The target is hemerythrin from Oscillospiraceae.

Target sequence: MTWRDSFALGIPQIDKQHRELCDQIDKLFEAGSRGKGADEVMNVLSFLESYTIRHFADEEQLQLQIKYPQYQQHKAKHAEFVAKIAKMKKEATEKGVNVALVISLNQMISNWLIEHIKSVDADYAKYYKP

Starting minibinder sequence: SLAEERRIFRRFIRFTAIIIHDSIRQTAMIIRAGLTPGALTKKQFKSHLKNRREAFKKQVRDNIRDYKEGIRRERERVARAAQ

Predicted starting complex, target first:
Amino acid sequence: MTWRDSFALGIPQIDKQHRELCDQIDKLFEAGSRGKGADEVMNVLSFLESYTIRHFADEEQLQLQIKYPQYQQHKAKHAEFVAKIAKMKKEATEKGVNVALVISLNQMISNWLIEHIKSVDADYAKYYKP
Amino acid sequence: SLAEERRIFRRFIRFTAIIIHDSIRQTAMIIRAGLTPGALTKKQFKSHLKNRREAFKKQVRDNIRDYKEGIRRERERVARAAQ
């Protein structure tokens, strides 16, 4: 997913992290489109796993600070997504990286990021803006 | 207020464009893989296209719902503030 300035919420730390996630999704898309090696796909997956955990921790801290009403729901969705990344990384390690897996990863991550940015834009970004 | 309703409408247009653009990019990836010998079985190709269609339908439906709800809530807020 290519970053657009229209994705920006006005929360600098979160916007930077969303931009970095978009960049990694683009790397995954390019790897799948150009037939790049399994190592490059695994590197993107490892980055997404680690970065997503950190990104979610930062968002959850902000949600607690602003007393965001949907905190528990968002935290549960965060945990679910981290588990999905870990599961797909395990599949890639055990069964190898193929085009079908790359397509599934791209769809899952892009679909999740759209819903994630919409959720943040609608709810706790409203509470954060002065 | 009219200003807040305009913001909600611009948000709706923004996410509509995001959803369409991403759907085109993901579909192109699936089609390219489908045209690449040995990359996908026939069953995998059909399944990816179906999943892409269902995801697009859901994303559009949810975005329309979110827009309508946003407008409804803003009008209720304005009505309560006028009491």

All structures and binding outcomes described here were computed, and none was measured in an assay.

## Mutant 1

Phe15Asp+Gln59Glu changed two binder residues: Phe15 had packed against target Ile117, Lys118 and Asp121, and Gln59 had hydrogen-bonded to target Asn111. Predicted binding strength was far lower than for the starting design. No reliable complex emerged, perhaps because a carboxylate replaced an aromatic ring beside acidic target Asp121.

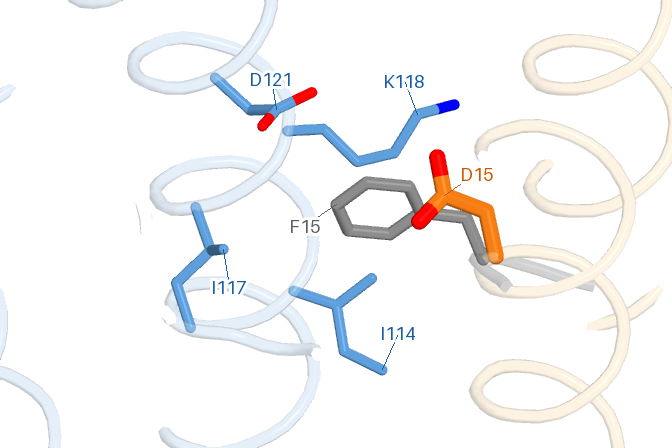
Phe15Asp is overlaid on the earlier pose, with the old side chain gray, the new one orange, and target Ile114, Ile117, Lys118 and Asp121 blue. Here and below, any dashes link polar atoms that lie close in one sampled model; the text counts only contacts that most of the models share.

## Mutant 2

Ala33Val+Asn63Ser replaced an alanine that grazed target Val99 and Ile103 and an asparagine hydrogen-bonded to target Lys118. This mutant was a weaker predicted binder than the starting design. Valine packed against both hydrophobic residues, but hydrogen bonds to target Lys118 and Asn111 disappeared, possibly outweighing that gain.

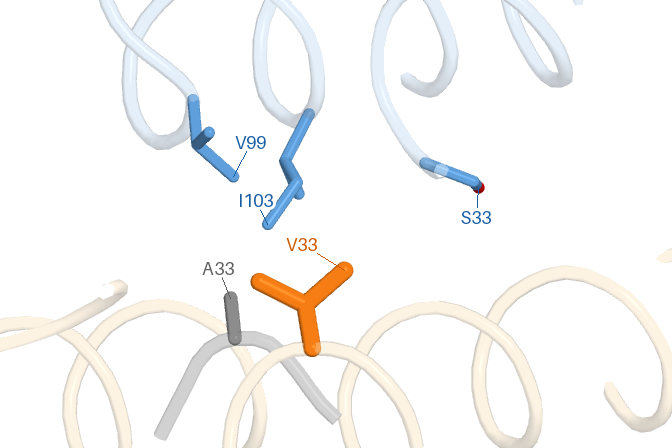
Ala33Val is shown with target Ser33, Val99 and Ile103.

## Mutant 3

His21Arg+Gln44Glu altered residues that only brushed target Arg4 and Ala100, respectively. With these changes, the binder was expected to bind about equally well. Arg21 packed against target Arg4, a gain perhaps offset by their like charges, while Glu44 stayed peripheral.

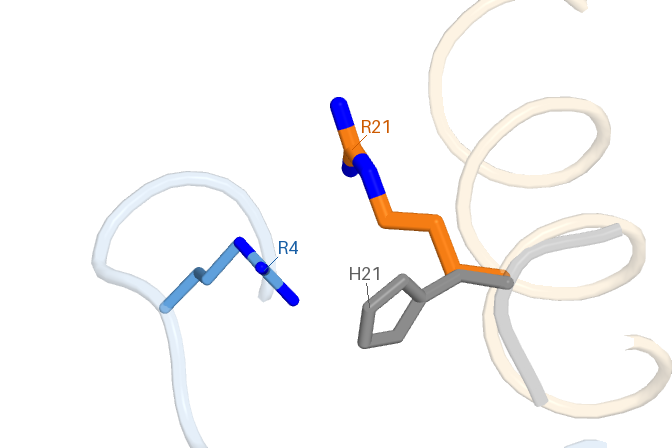
His21Arg is shown with target Arg4.

## Mutant 4

Phe15Asp alone removed the ring lying against target Ile117, Lys118 and Asp121. Predicted affinity sank far below that of the starting design. No credible binding mode was found, suggesting that the original arrangement depended on this packing and that this change sufficed to explain mutant 1.

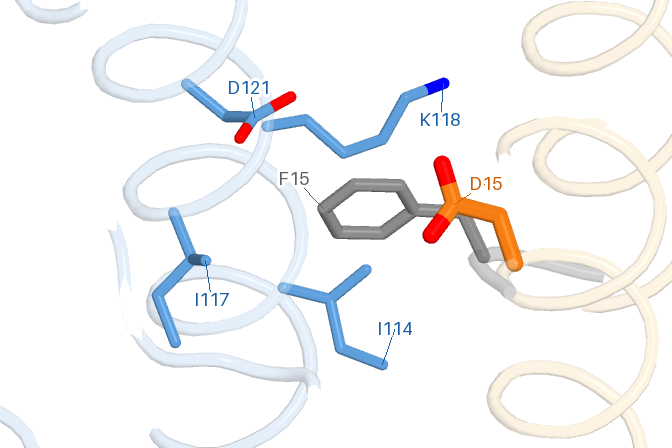
Phe15Asp is overlaid on the earlier pose beside target Ile114, Ile117, Lys118 and Asp121.

## Mutant 5

Phe15Asp+Met29Leu combined the same change with replacement of a methionine that packed against target Phe29, Ile103 and Asn106. In modelled binding, the pair made the binder superior to the starting design, and it was carried forward.

The binder shifted. Asp15 now hydrogen-bonded to target Ser6 and the backbone of Asp5 and Ser6, despite the like charge of Asp5, and binder Ile18 and Ile19 packed against target Arg4. Leu29 sat among target Phe29, Ser33, Val99 and Ile103. Only leucine distinguished this mutant from mutant 4, so its branched side chain probably stabilized a placement that accommodated aspartate. It was not tested alone.

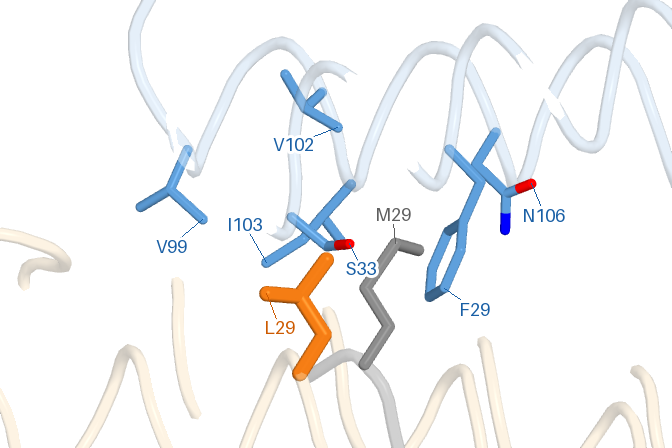
Met29Leu is shown with target Phe29, Ser33, Val99, Val102, Ile103 and Asn106.

## Mutant 6

Gln26Ala+Leu29Gly trimmed Gln26, which touched target Phe29 and hydrogen-bonded to Asn106, and Leu29, which occupied the neighboring hydrophobic patch. The resulting binder was predicted to grip far less firmly than the best design so far. It could not be placed with confidence, plausibly because both side chains' contacts were removed and glycine destabilizes helices.

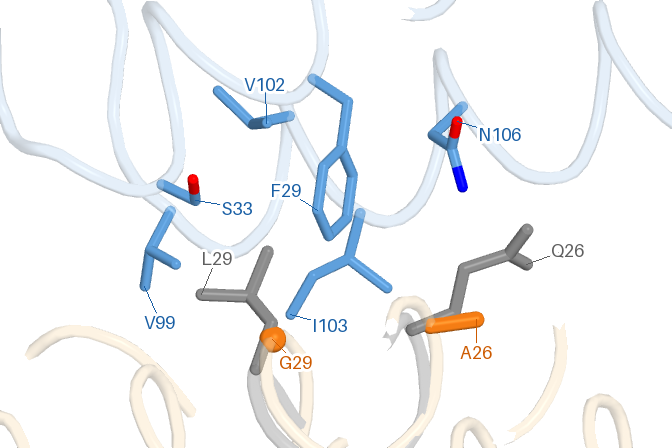
Gln26Ala+Leu29Gly is overlaid on the earlier pose near target Phe29, Val99, Ile103 and Asn106.

## Mutant 7

Arg11Leu+Asp22Lys replaced an arginine resting on target Asp5 and an aspartate hydrogen-bonded to target Thr2 and its backbone. Computed binding strength was far lower than for the best design so far. Lys22 kept a bond to Thr2 and formed a salt bridge with target Asp26, but Leu11 scarcely reached Asp5, and binder Asp15 lost contacts with target Arg4 and Asp5. The new charge pairing apparently did not compensate for a loosened hold on the N-terminal loop.

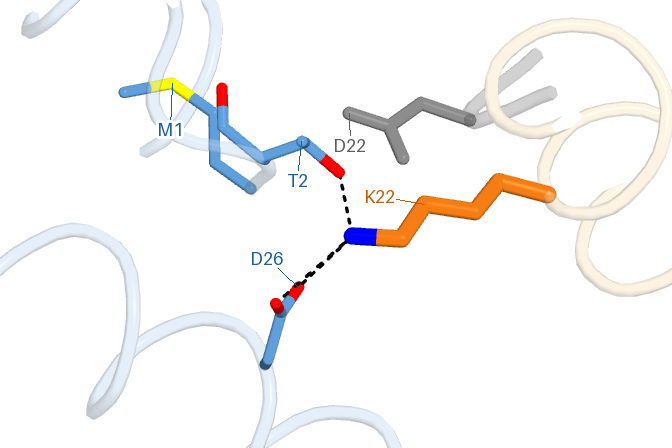
Asp22Lys is shown with target Met1, Thr2 and Asp26.

## Mutant 8

Arg14Glu+Leu29Lys changed an arginine salt-bridged to target Asp5 and the leucine contacting target Phe29, Val99 and Ile103. The mutant was a much weaker predicted binder than the best design so far. Its placement was uncertain; repulsion from Asp5, a charge in the hydrophobic patch, or both could have been responsible.

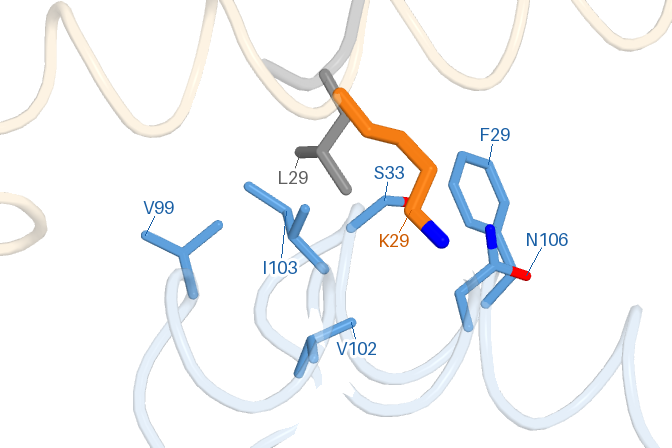
Leu29Lys is overlaid on the earlier pose near target Phe29, Val99 and Ile103.

## Mutant 9

Ile18Val+Ile30Phe altered isoleucines that packed against target Thr2 and Arg4, and against target Ile103, respectively. With both changes, the binder was expected to bind far worse. No dependable complex was obtained. Valine may have been too short or phenylalanine too bulky.

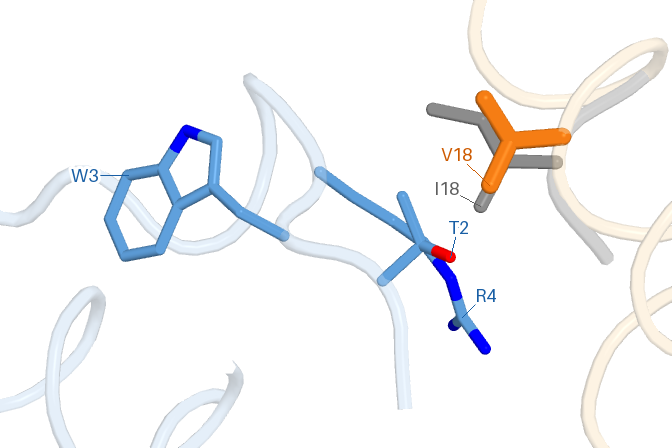
Ile18Val is overlaid on the earlier pose beside target Thr2, Trp3 and Arg4.

## Mutant 10

Gln26Leu+Leu29Met replaced the glutamine bonded to target Asn106 and the leucine against target Phe29, Ser33, Val99 and Ile103. Predicted affinity fell below that of the best design so far. Leu26 packed against Phe29 and Asn106 without the hydrogen bond, and Met29 reached target Val102 instead of Val99. Binder Asp15 also lost its bonds to the target backbone, so added hydrophobic contact seemingly came at the expense of polar pairing.

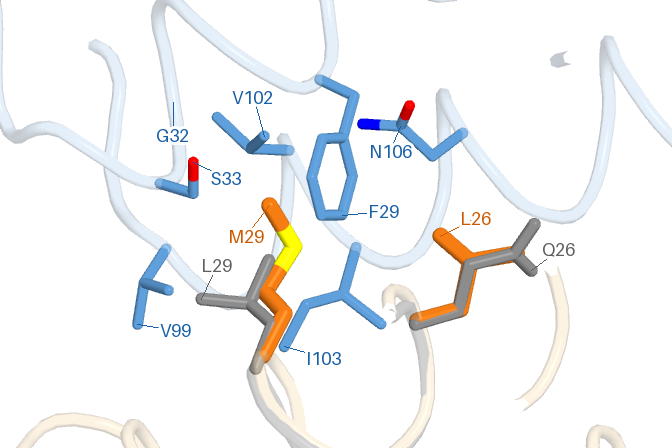
Gln26Leu+Leu29Met is shown with target Phe29, Val99, Val102, Ile103 and Asn106.

## Mutant 11

His48Phe changed a residue on the binder's second helix that packed against target Ile103 and Ser104 and bonded through its backbone to Gln107. The change made the binder superior in predicted binding to the best design so far, and was kept. Phenylalanine retained those contacts and added packing against target Ala100 and Gln107, although binder Leu40 lost contact with Ile103. The larger, nonpolar ring probably covered this helical surface better.

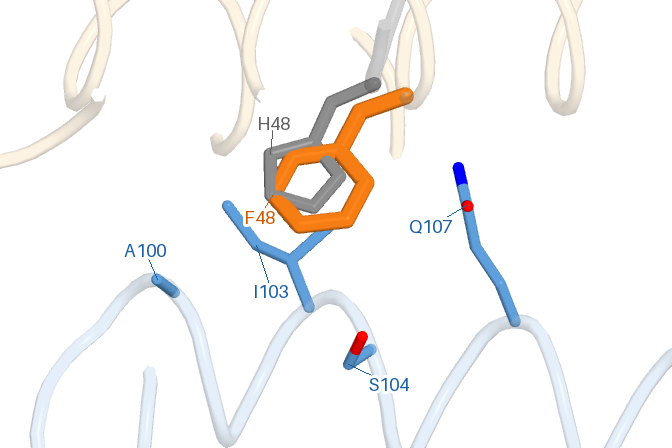
His48Phe is shown with target Ala100, Ile103, Ser104 and Gln107.

## Mutant 12

Asp15Glu+Gln26Asp changed the aspartate contacting target Arg4, Asp5 and Ser6 and the glutamine contacting target Phe29 and Asn106. The resulting binder was predicted to grip more firmly than the best design so far, and both changes were adopted. Glu15 kept the hydrogen bonds, gained a salt bridge with Arg4 and no longer crowded the charge of Asp5. Binder Asp26 preserved the bond to Asn106. Relief of repulsion may have helped, but neither change was isolated.

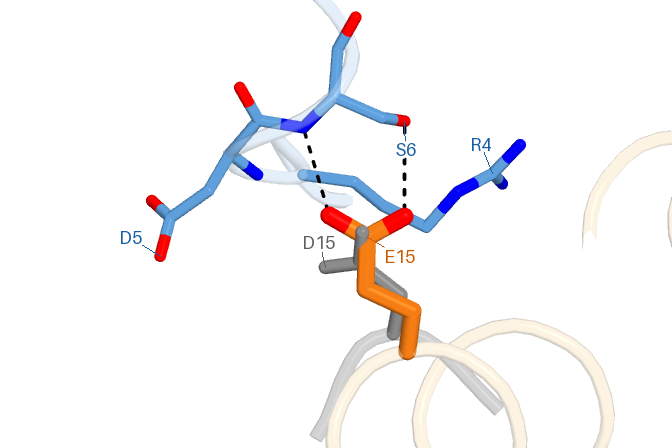
Asp15Glu is shown with target Arg4, Asp5 and Ser6.

## Mutant 13

Glu15Tyr+Ser23Ala replaced the glutamate bonded to target Arg4, Asp5 and Ser6 and a serine with no persistent target contact. Computed binding strength was about level with the best design so far. Tyr15 packed against Arg4 and Ser6, perhaps making up for the lost polar bonds, and Ala23 remained out of contact.

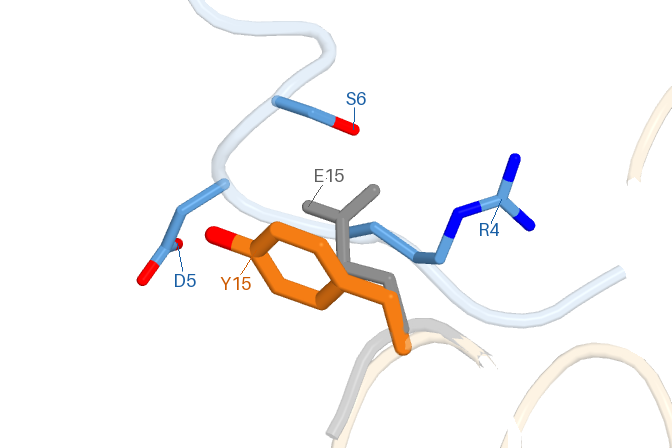
Glu15Tyr is shown with target Arg4, Asp5 and Ser6.

## Mutant 14

Glu15Leu alone removed the same salt bridge to target Arg4 and hydrogen bonds to Asp5 and Ser6. The mutant was predicted to be about as effective a binder as the best design so far. Leucine packed against Arg4, which formed a salt bridge with binder Asp22 instead. Glutamate's bonds thus appeared replaceable, and its advantage in mutant 12, if any, may have come from avoiding aspartate's clash of charges.

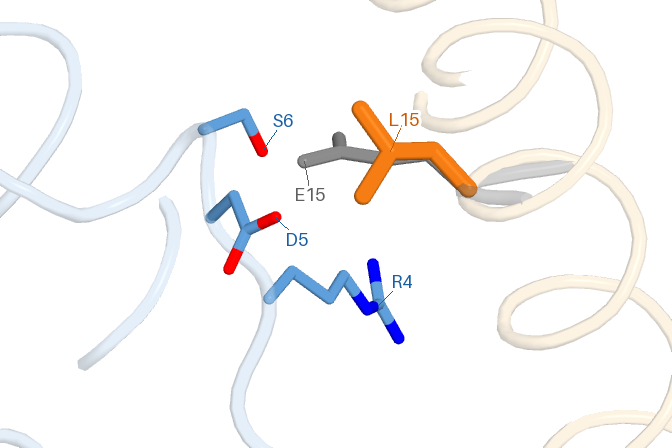
Glu15Leu is shown with target Arg4, Asp5 and Ser6.

## Mutant 15

His21Arg+Asp22Glu changed a histidine that grazed target Thr2 and an aspartate hydrogen-bonded to it. With this pair, the binder was expected to bind about equally well. Both new residues bonded to Thr2, and Glu22 packed against target Met1. However, it lost the bond to Thr2's backbone and approached acidic target Asp26, so gains and losses may have cancelled.

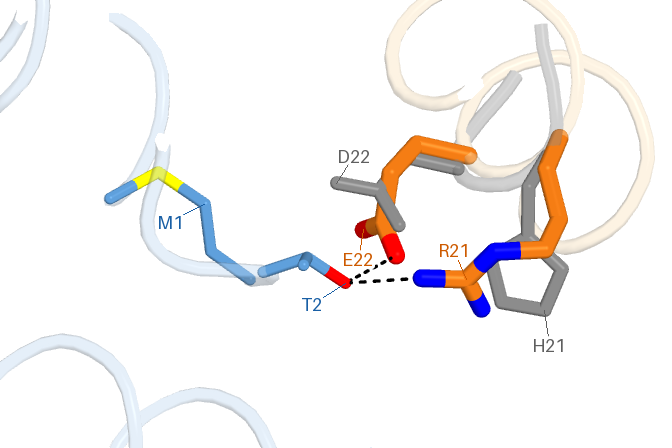
His21Arg+Asp22Glu is shown with target Met1 and Thr2.

## Mutant 16

Leu29Lys+Phe48Trp replaced the leucine against target Phe29, Val99 and Ile103 and the phenylalanine against target Ala100, Ile103 and Ser104. Predicted affinity sank far below that of the best design so far. No convincing complex formed. As in mutant 8, lysine probably suited the hydrophobic patch poorly, although tryptophan's bulk could also have contributed.

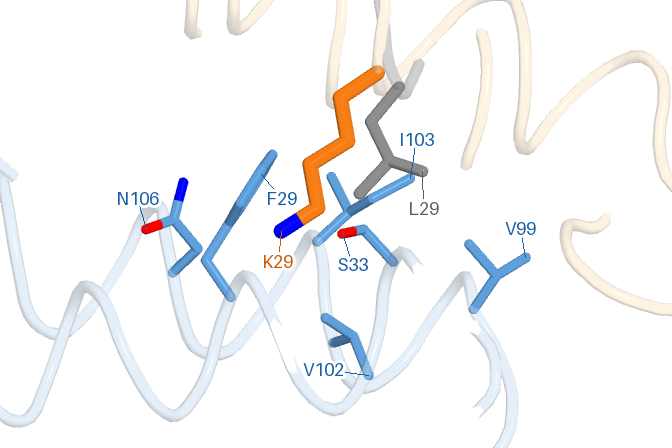
Leu29Lys is overlaid on the earlier pose near target Phe29, Val99 and Ile103.

## Final design

Mutant 12 was the best overall, differing from the start by Phe15Glu+Gln26Asp+Met29Leu+His48Phe. Its interface was modelled with confidence, and its predicted binding was far stronger than the starting design's.

Final sequence: SLAEERRIFRRFIRETAIIIHDSIRDTALIIRAGLTPGALTKKQFKSFLKNRREAFKKQVRDNIRDYKEGIRRERERVARAAQ

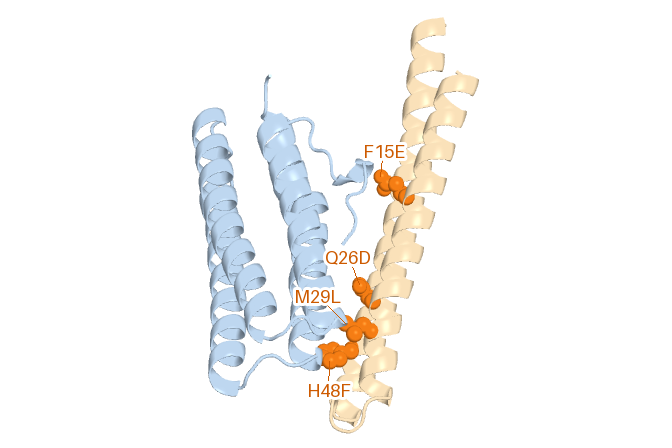
The final complex is shown with the target pale blue, the binder pale orange and side chains differing from the start as orange spheres.

The predictions favored nonpolar coverage of target Phe29, Val99, Ala100 and Ile103, using binder Leu29, Ile30 and Phe48, with a hydrogen-bonding residue at binder position 26 facing target Asn106. At the target's N-terminal loop, they favored keeping binder Ile18 and Ile19 against Arg4, an acidic residue at position 22 by Thr2, and arginines at 11 and 14 by Asp5. In this arrangement, binder position 15 accepted glutamate, tyrosine or leucine.

The predictions disfavored lysine or glycine at binder position 29, charge reversals at 14 or 22, nonpolar residues at 26, and Ile18Val+Ile30Phe. Each of these changes was tested only alongside another, so the individual penalties remained uncertain.